A phenylalanine on a helix, with strands and a loop nearby, marks the site studied here on S-adenosylmethionine decarboxylase from Bacteroidota. The binder is an antibody Fv. All structures and effects on binding are computed, and none has been tested by experiment.

Target sequence: MEETKIYNFRFWIKLKDEKEISPLLEKMLREAGYGIVGFVEHHFQPQGYTCTWLLSESHCALHTFPEEGRSYVELSGCSEEKSQHFIDATFKLWKDYIRLHDQSKC

Starting antibody: VH: QVQLQQSGAELMKPGASVKISCKSTGYSTNLLPMEWIKQRPGHGLEWIGEIMPKSGITNYNEKFKGKATFTADTSSNTAYMQLSSLTFEDSAVYYCARPRQNILGGPMAYWGQGTSVTVSS VL: DIVMTQSPSSLSASLGGRVTITCKASQDIEGYIGWYQHRPGKGPRLLIHYASTLEPGIPSRFSGGGSGRDYSFNISNLEPEDIATYYCLQYDKGYTFGGGTKLEIK

Here is the predicted structure of the unmutated complex.
């Protein structure tokens, strides 16, 4: 008997510009082997950006907090191998920007 | 209920090699790093490096390149550190450690009990 | 490499008292500092991350603060089990520990 296993990861990065971050995340998702089947986004006033990639088996979300100079990323999926590729890419690209941070006000 | 269990103390001669093990229980992923730390008496703690157990990617503190070698066996949830060409300077307690699960970028939250290595003639 | 200068190297205080330990970083580490308690024969125990955030289950008599390069760690209402060596750890760029502070209670 096999259960579906979900691999969840979350992190903050010291980057705030969605025009820089969003294309890199999408590239990382595709290179990790995720199938992207949808995308929604929203720009908040006076600032802030949220988007979600709907993946074949899960999602990836980005939330920027320009006033704090940081953004939040969340990845969920049921493939260990794709999760590993994404995590490895994240450390390669953003090792100097990833930080444990508790919460931001929305 | 996360536990990192390390192998026992080692008494070694100069020039030999030693391999220390660290088994994870209650830690549900091989996707995050295992860290290795050295504590010499009177010298505090020093980061040796890390391994990503699933992918095998390693990152070494420059001071320990050529001294320490990391490996991992994901089927047994065990990581290993080999120290080569032992000298008296390698006498220390060695720790393995890991971050909290599912969160990137934090400090080590779970630590093994330590493995004492003594190098003497 | 970021150097962490921890002081004092040792200190002695009375039960019920208060102590302060400091760490100075060689560059701005933006609050990415943790504090550890280390008793002989056991692995270090993480008390605080991100300068001031207590780990789950850590009593509020432990606290931390600071910014930039200058950080402090405080223990109030000292108890016998607080006899240990305390370390700071910067995790902004790689990992660097302070030299440690051995606490004795008289």
């Amino acid at each position: 008997m096999e259960e579906t296993k979900i691999y969840n990861f979350r992190f903050w990065i010291k980057l705030k510009d969605e025009k820089e971050i969003s294309p890199l995340l999408e590239k990382m998702l595709r290179e990790a082997g995720y199938g992207i089947v949808g995308f929604v986004e929203h720009h908040f006033q006076p600032q802030g950006y949220t988007c979600t990639w709907l993946l074949s088996e899960s999602h990836c979300a980005l939330h920027t907090f320009p006033e704090e100079g940081r953004s939040y990323v969340e990845l969920s999926g049921c493939s260990e191998e794709k999760s590993q590729h994404f995590i490895d890419a994240t450390f390669k690209l953003w090792k100097d920007y990833i930080r444990l941070h508790d919460q931001s006000k929305c | 209920q996360v536990q990192l269990q390390q192998s026992g103390a080692e008494l070694m001669k100069p020039g030999a090699s030693v391999k220390i093990s660290c088994k994870s229980t209650g830690y549900s992923t091989n996707l995050l790093p295992m860290e290795w730390i050295k504590q010499r008496p009177g010298h505090g703690l020093e980061w040796i490096g890390e391994i990503m157990p699933k992918s095998g990617i390693t990152n070494y503190n420059e001071k320990f390149k050529g001294k320490a070698t990391f490996t991992a066996d994901t089927s047994s949830n065990t990581a290993y550190m080999q120290l080569s060409s032992l000298t008296f300077e390698d006498s220390a307690v060695y720790y393995c450690a890991r971050p909290r699960q599912n969160i990137l970028g934090g400090p080590m939250a779970y630590w093994g009990q330590g493995t004492s290595v003594t190098v003497s003639s | 490499d970021i150097v962490m200068t921890q002081s004092p190297s040792s200190l002695s205080a009375s039960l019920g008292g208060r102590v302060t330990i400091t760490c100075k970083a060689s560059q701005d580490i933006e609050g990415y500092i943790g504090w550890y308690q280390h008793r002989p024969g056991k692995g270090p125990r993480l008390l605080i991350h991100y300068a001031s955030t207590l780990e789950p289950g850590i009593p509020s008599r432990f606290s931390g603060g600071g910014s930039g390069r200058d950080y402090s760690f405080n223990i109030s209402n000292l108890e016998p089990e607080d006899i240990a060596t305390y370390y700071c750890l910067q995790y902004d760029k790689g990992y660097t520990f302070g030299g440690g502070t051995k606490l004795e209670i008289k």

Antibody residues are marked heavy or light and numbered sequentially along each chain. Each variant is built on and compared with the baseline, the best design so far.

## Heavy L104E

Heavy L104, in CDR-H3, packs against target F11, I87 and F91 and forms a backbone hydrogen bond with R10. Is predicted binding increased, decreased or unchanged by L104E?

Greatly decreased, so the baseline stays. The model finds no reliable pose, probably because a charged carboxylate is costly to bury among hydrophobic side chains.

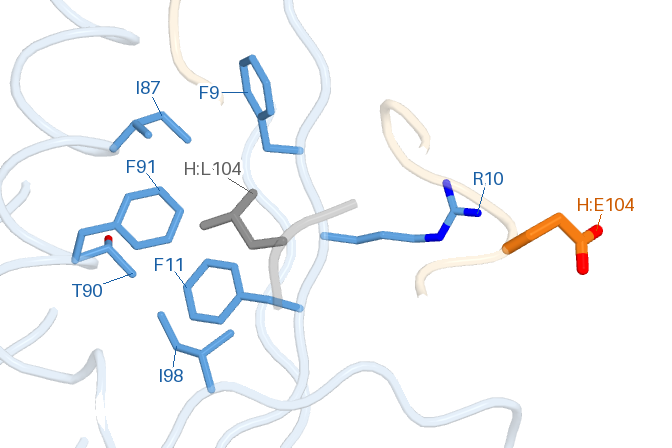
Heavy L104E laid onto the baseline's pose near target F11, I87 and F91, with the old side chain gray, the new one orange and target residues blue. Dashes in these pictures mark polar contacts in a single prediction; the text counts only contacts that most of the models share.

## Light Y32R

Light Y32, in CDR-L1, hydrogen-bonds to target R70 and rests against R99. How does Y32R rate as a modification?

Most likely very harmful to predicted binding, and it is dropped. No convincing complex emerges. Repulsion between the new arginine and the target's two is a plausible cause.

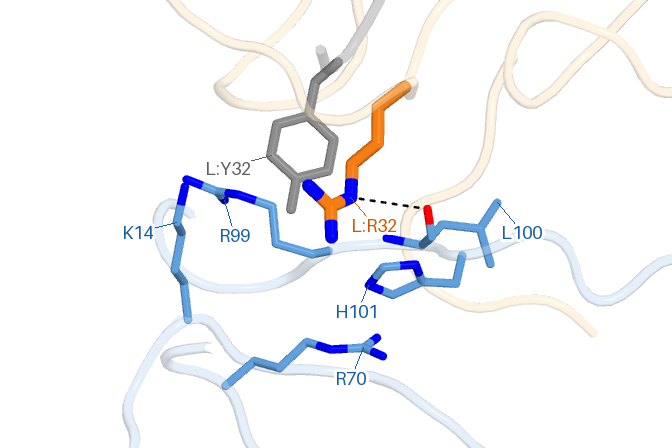
Light Y32R near target R70 and R99.

## Heavy G105M

Heavy G105, in CDR-H3, makes a backbone hydrogen bond with target L100. What does G105M do to binding?

It severely impairs modeled binding and is discarded. The antibody's placement becomes uncertain, suggesting that the loop needs glycine's small size or backbone flexibility here.

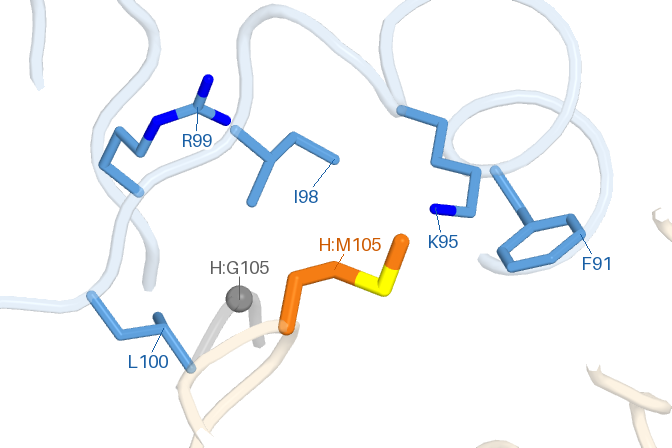
Heavy G105M near target I98, R99 and L100.

## Heavy L31I

Heavy L31, in CDR-H1, lies against target Y7, F9, E80 and Q84. Is binding enhanced by L31I?

Yes, the prediction improves, and this becomes the baseline. Isoleucine gives up target Y7, keeps the other contacts and adds S83 and I87. Branching closer to the backbone seems to fit the helix surface better while preserving hydrophobic character.

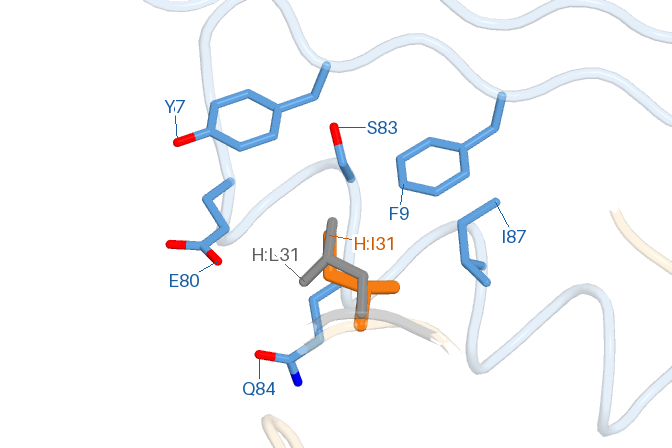
Heavy L31I among target F9, E80, S83, Q84 and I87.

## Heavy M52F and light E30R

Heavy M52, in CDR-H2, packs against target F91, while light E30, in CDR-L1, forms a salt bridge with target K14. Does M52F/E30R bind more or less avidly than the baseline?

Far less avidly, the model predicts, and neither mutation is kept. There is no dependable pose. Arginine could repel target K14, and a rigid ring could crowd F91, but their effects cannot be separated.

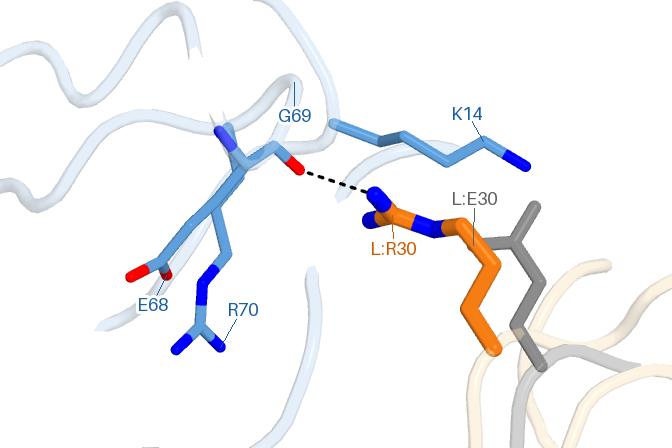
Light E30R near target K14 and R70.

## Heavy K54Y

Heavy K54, in CDR-H2, lies along target E80 and Q84. Would the antibody be expected to hold the target less well with K54Y, or more firmly?

Less well in the prediction, so lysine stays. Tyrosine retains only the contact with target Q84. A flexible, positive side chain probably suits the acidic neighborhood of E80 better than a ring does.

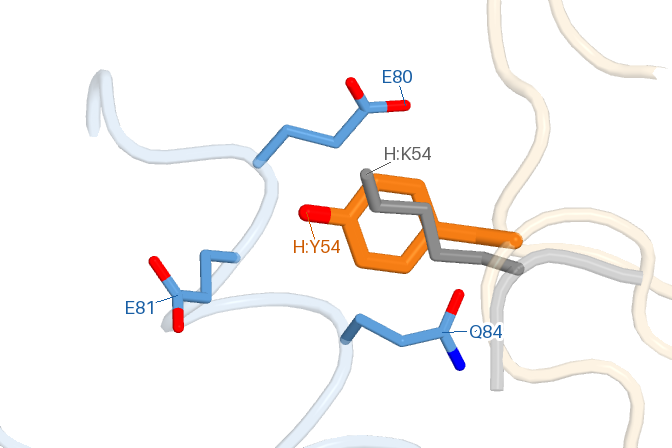
Heavy K54Y beside target E80, E81 and Q84.

## Heavy I31L and light E30Y

Heavy I31 touches target F9, E80, S83, Q84 and I87, and light E30 pairs with target K14. Does I31L/E30Y increase binding, decrease it or leave it unchanged?

Predicted binding decreases sharply, with no trustworthy pose, and the baseline stands. Reverting heavy 31 makes this simply the starting antibody plus light E30Y. Since the starting antibody does dock in the model, suspicion falls on the tyrosine, which cannot form the salt bridge.

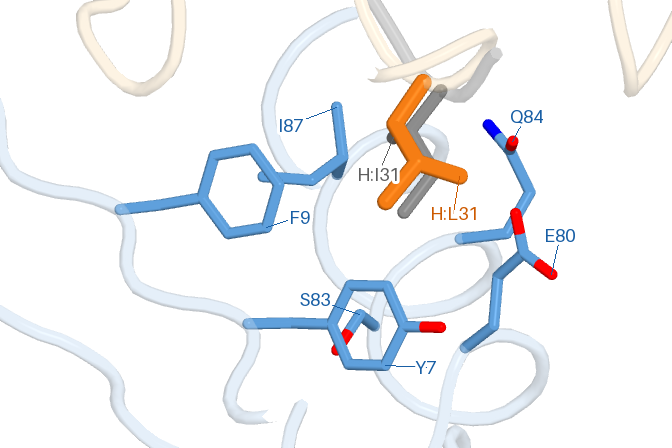
Heavy I31L near target F9, E80, Q84 and I87.

## Heavy G105Y and light Y91I

Heavy G105 bonds to the backbone of target L100, and light Y91, in CDR-L3, only grazes target R99 and L100. How should G105Y/Y91I be rated?

Very harmful, most likely, to modeled binding, and both are dropped. Light I91 remains marginal. Heavy Y105 hydrogen-bonds to target T90 and the F91 backbone and packs against F91 and I98. However, heavy L104 loses its backbone bond to target R10, and heavy I103 shifts from R10 to L100. The ring may displace CDR-H3, consistent with G105M, though the light mutation could contribute.

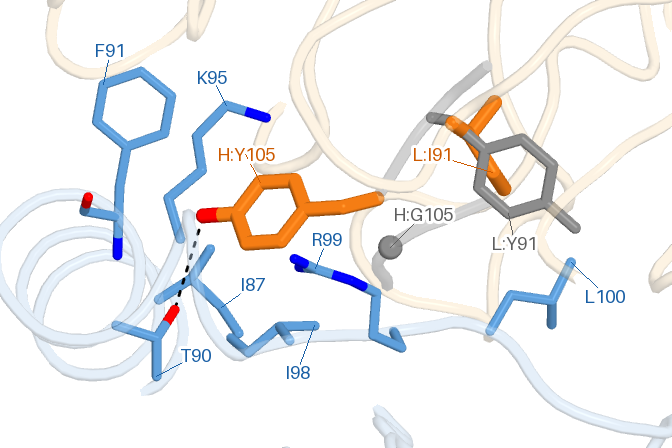
Heavy G105Y and light Y91I with target T90, F91, I98, R99 and L100.

## Heavy G106Y and light Y32S

Heavy G106, in CDR-H3, scarcely reaches target L100, while light Y32 rests on target R99. What does G106Y/Y32S do to binding?

It enhances predicted binding, and both mutations enter the baseline. Heavy Y106 and light Y50 now pack against target L100. Light S32 hardly touches target R99, which gains a salt bridge from light E30.

These gains apparently outweigh the losses: heavy G105's bond to target L100, and light D92's salt bridge to target K14 and backbone hydrogen bond to R99. Better burial of L100 may explain the result, but neither mutation can be credited alone.

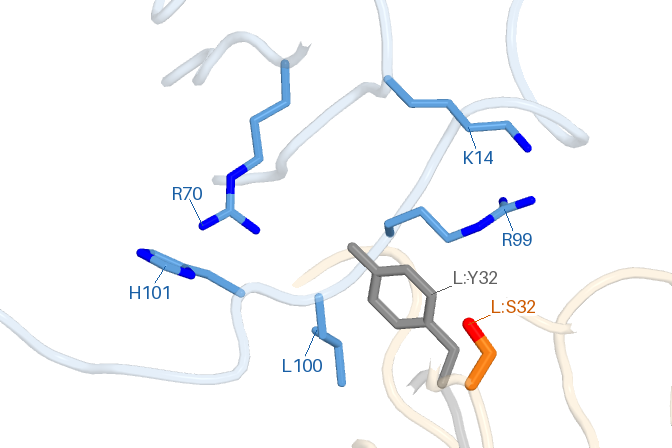
Light Y32S near target R70, R99 and L100.

## Heavy L104F

Heavy L104 now nestles among target F11, I87, F91 and I98, with its backbone bonded to R10. Does L104F enhance binding?

No, computed binding is greatly diminished, and leucine stays. Phenylalanine keeps the hydrophobic contacts and adds target T90, but the bond to R10 disappears, as does heavy N102's bond to the target N8 backbone. Heavy I31 and S55 also lose helix contacts, while heavy E50 and I57 gain some. The larger ring seems to push the antibody out of register with the strand.

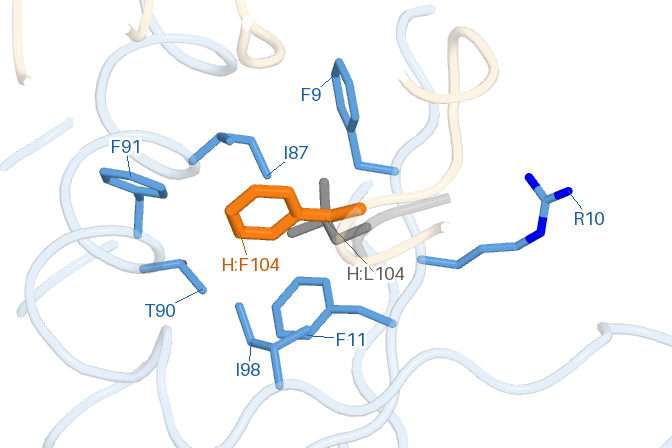
Heavy L104F among target R10, F11, I87, T90, F91 and I98.

## Light Y50M

Light Y50, in CDR-L2, packs against target L100. Does Y50M bind less or more avidly than the baseline?

More avidly, by prediction, and it is carried forward. Methionine keeps target L100 and also reaches H101 and D102. Its flexible chain probably follows this loop more closely than a flat ring can.

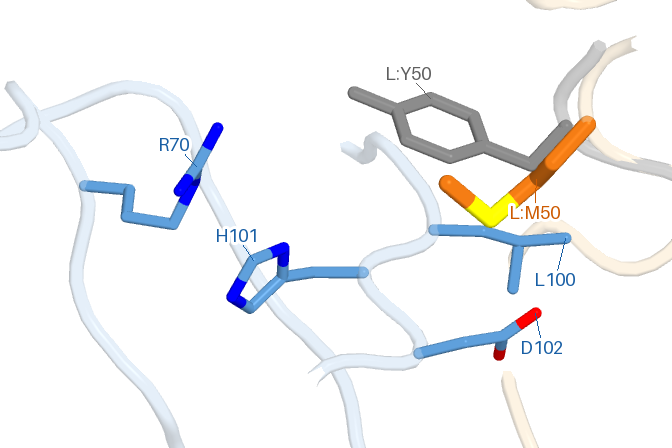
Light Y50M beside target L100, H101 and D102.

## Light E30D

Light E30 packs against target K14 and forms salt bridges with both K14 and R99. Would E30D leave the antibody a poorer binder or a better one?

Neither, as far as the model can tell, so glutamate stays. The shorter aspartate keeps only the salt bridge to target K14. Retaining a negative charge appears to matter more than reach.

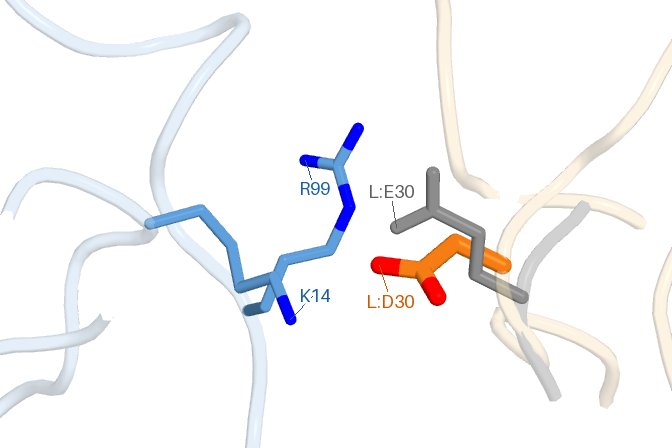
Light E30D with target K14 and R99.

## Heavy N102D and L104I

Heavy N102, in CDR-H3, hydrogen-bonds to the backbones of target N8 and R10. Heavy L104 also bonds to R10 and contacts F11, I87, T90, F91 and I98. Is binding increased, decreased or unchanged by N102D/L104I?

Strongly decreased in the model, and the pair is rejected. Heavy D102 gains a salt bridge with target R10 but loses the N8 hydrogen bond. Heavy I104 trades target T90 for F9, and heavy L32 loses target F91. Aspartate's lack of an amide donor or isoleucine's different shape could be responsible, though these modest shifts do not fully explain so large a drop.

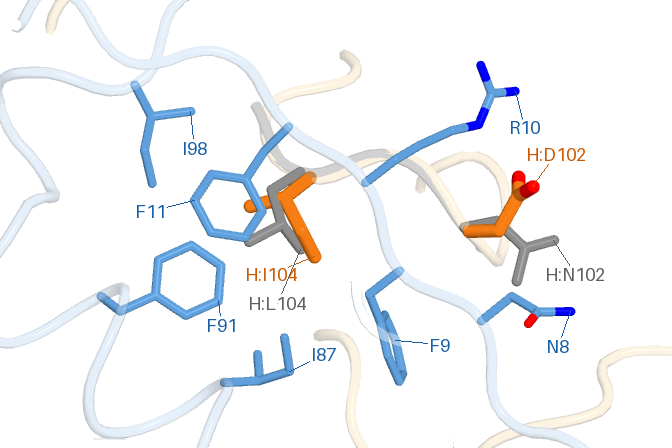
Heavy N102D and L104I with target N8, F9, R10, F11 and F91.

## Heavy N30S

Heavy N30, in CDR-H1, just brushes target E80. How does N30S rate?

Most likely neutral for predicted binding, and it is not adopted. Serine is equally peripheral, which probably explains the tolerance. The salt bridge between heavy E50 and target K95 disappears without evident cost.

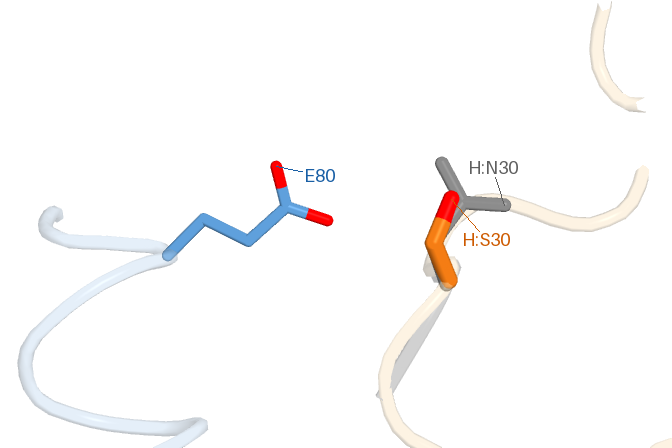
Heavy N30S near target E80.

## Light S32D

Light S32 makes only glancing contact with target R99. What does S32D do to binding?

It impairs predicted binding, so serine stays. Aspartate does form a salt bridge with target R99, so the contacts alone do not explain the loss. Light E30 and D92 already pair with that arginine, and another carboxylate may cost more in repulsion and lost hydration than it returns.

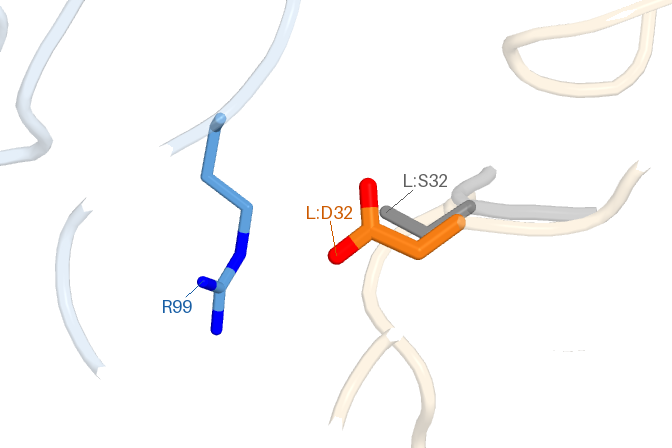
Light S32D beside target R99.

## Heavy I31Y and L104Q

Heavy I31 sits between target F9 and the helix from E80 to I87, while heavy L104 occupies the hollow lined by target F11, I87 and F91. Is binding enhanced by I31Y/L104Q?

No, it is predicted to be much diminished, and the baseline holds. The model cannot settle on a pose. A polar amide in the hollow would echo L104E, and tyrosine may be too bulky at heavy 31, but neither is tested alone.

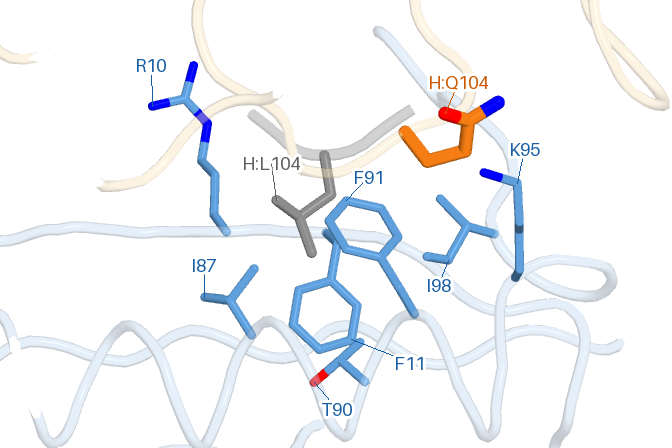
Heavy L104Q laid onto the baseline's pose near target F11, I87, F91 and I98.

## Light E30D and I33L

Light E30 pairs with target K14 and R99, whereas light I33, also in CDR-L1, has no consistent target contact. Does E30D/I33L bind more or less avidly?

About equally avidly in the prediction, so the baseline is retained. This time light D30 reaches both target residues, and light L33 makes no lasting contact. Conserved charge again seems sufficient. Heavy E50 once more loses its bridge to target K95 with no apparent penalty.

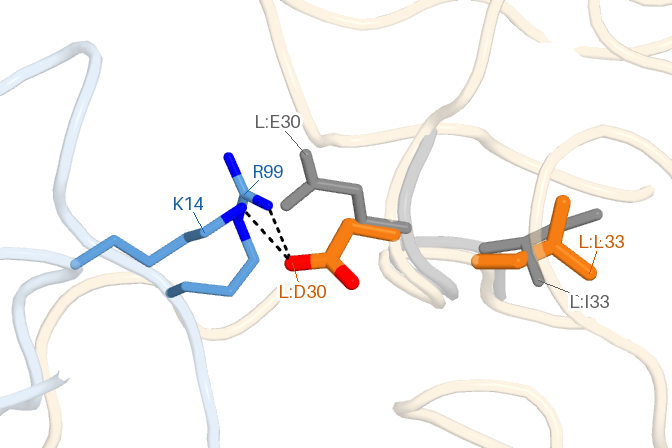
Light E30D and I33L, with target K14 and R99.

## What the target wants

The best design carries heavy L31I/G106Y and light Y32S/Y50M. It has a confidently modeled interface and is predicted to bind far better than the starting antibody.

Final sequence: VH: QVQLQQSGAELMKPGASVKISCKSTGYSTNILPMEWIKQRPGHGLEWIGEIMPKSGITNYNEKFKGKATFTADTSSNTAYMQLSSLTFEDSAVYYCARPRQNILGYPMAYWGQGTSVTVSS VL: DIVMTQSPSSLSASLGGRVTITCKASQDIEGSIGWYQHRPGKGPRLLIHMASTLEPGIPSRFSGGGSGRDYSFNISNLEPEDIATYYCLQYDKGYTFGGGTKLEIK

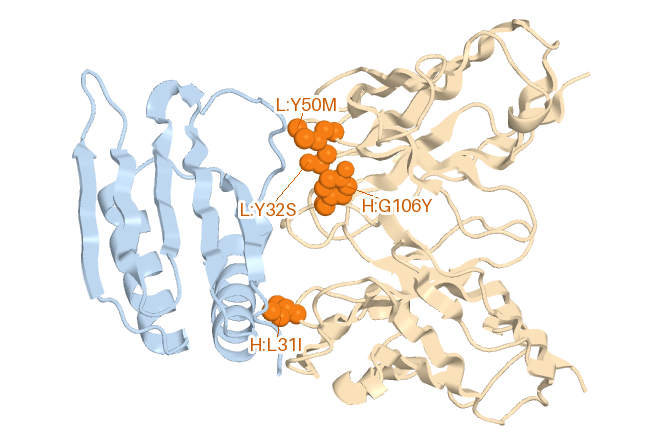
The final complex, with the target pale blue, the antibody pale orange and side chains that differ from the start as orange spheres.

The predictions favor leucine at heavy 104, filling the hollow formed by target F11, I87, T90, F91 and I98 while heavy N102 and L104 bond to the backbone of target R10. Glycine is preferred at heavy 105. Along the target helix, the favored choices are isoleucine at heavy 31 and lysine at heavy 54.

Around target L100, the models favor hydrophobic cover from methionine at light 50 and tyrosine at heavy 106, the latter tested only alongside serine at light 32. Target K14 and R99 are best met by an acid at light 30, either glutamate or aspartate.

The predictions argue against charge or extra bulk at heavy 104, large side chains at heavy 105, arginine or aspartate at light 32, and probably any loss of the acid at light 30. An added salt bridge or ring is not enough by itself, especially when CDR-H3 loses hydrogen bonds to the target strand.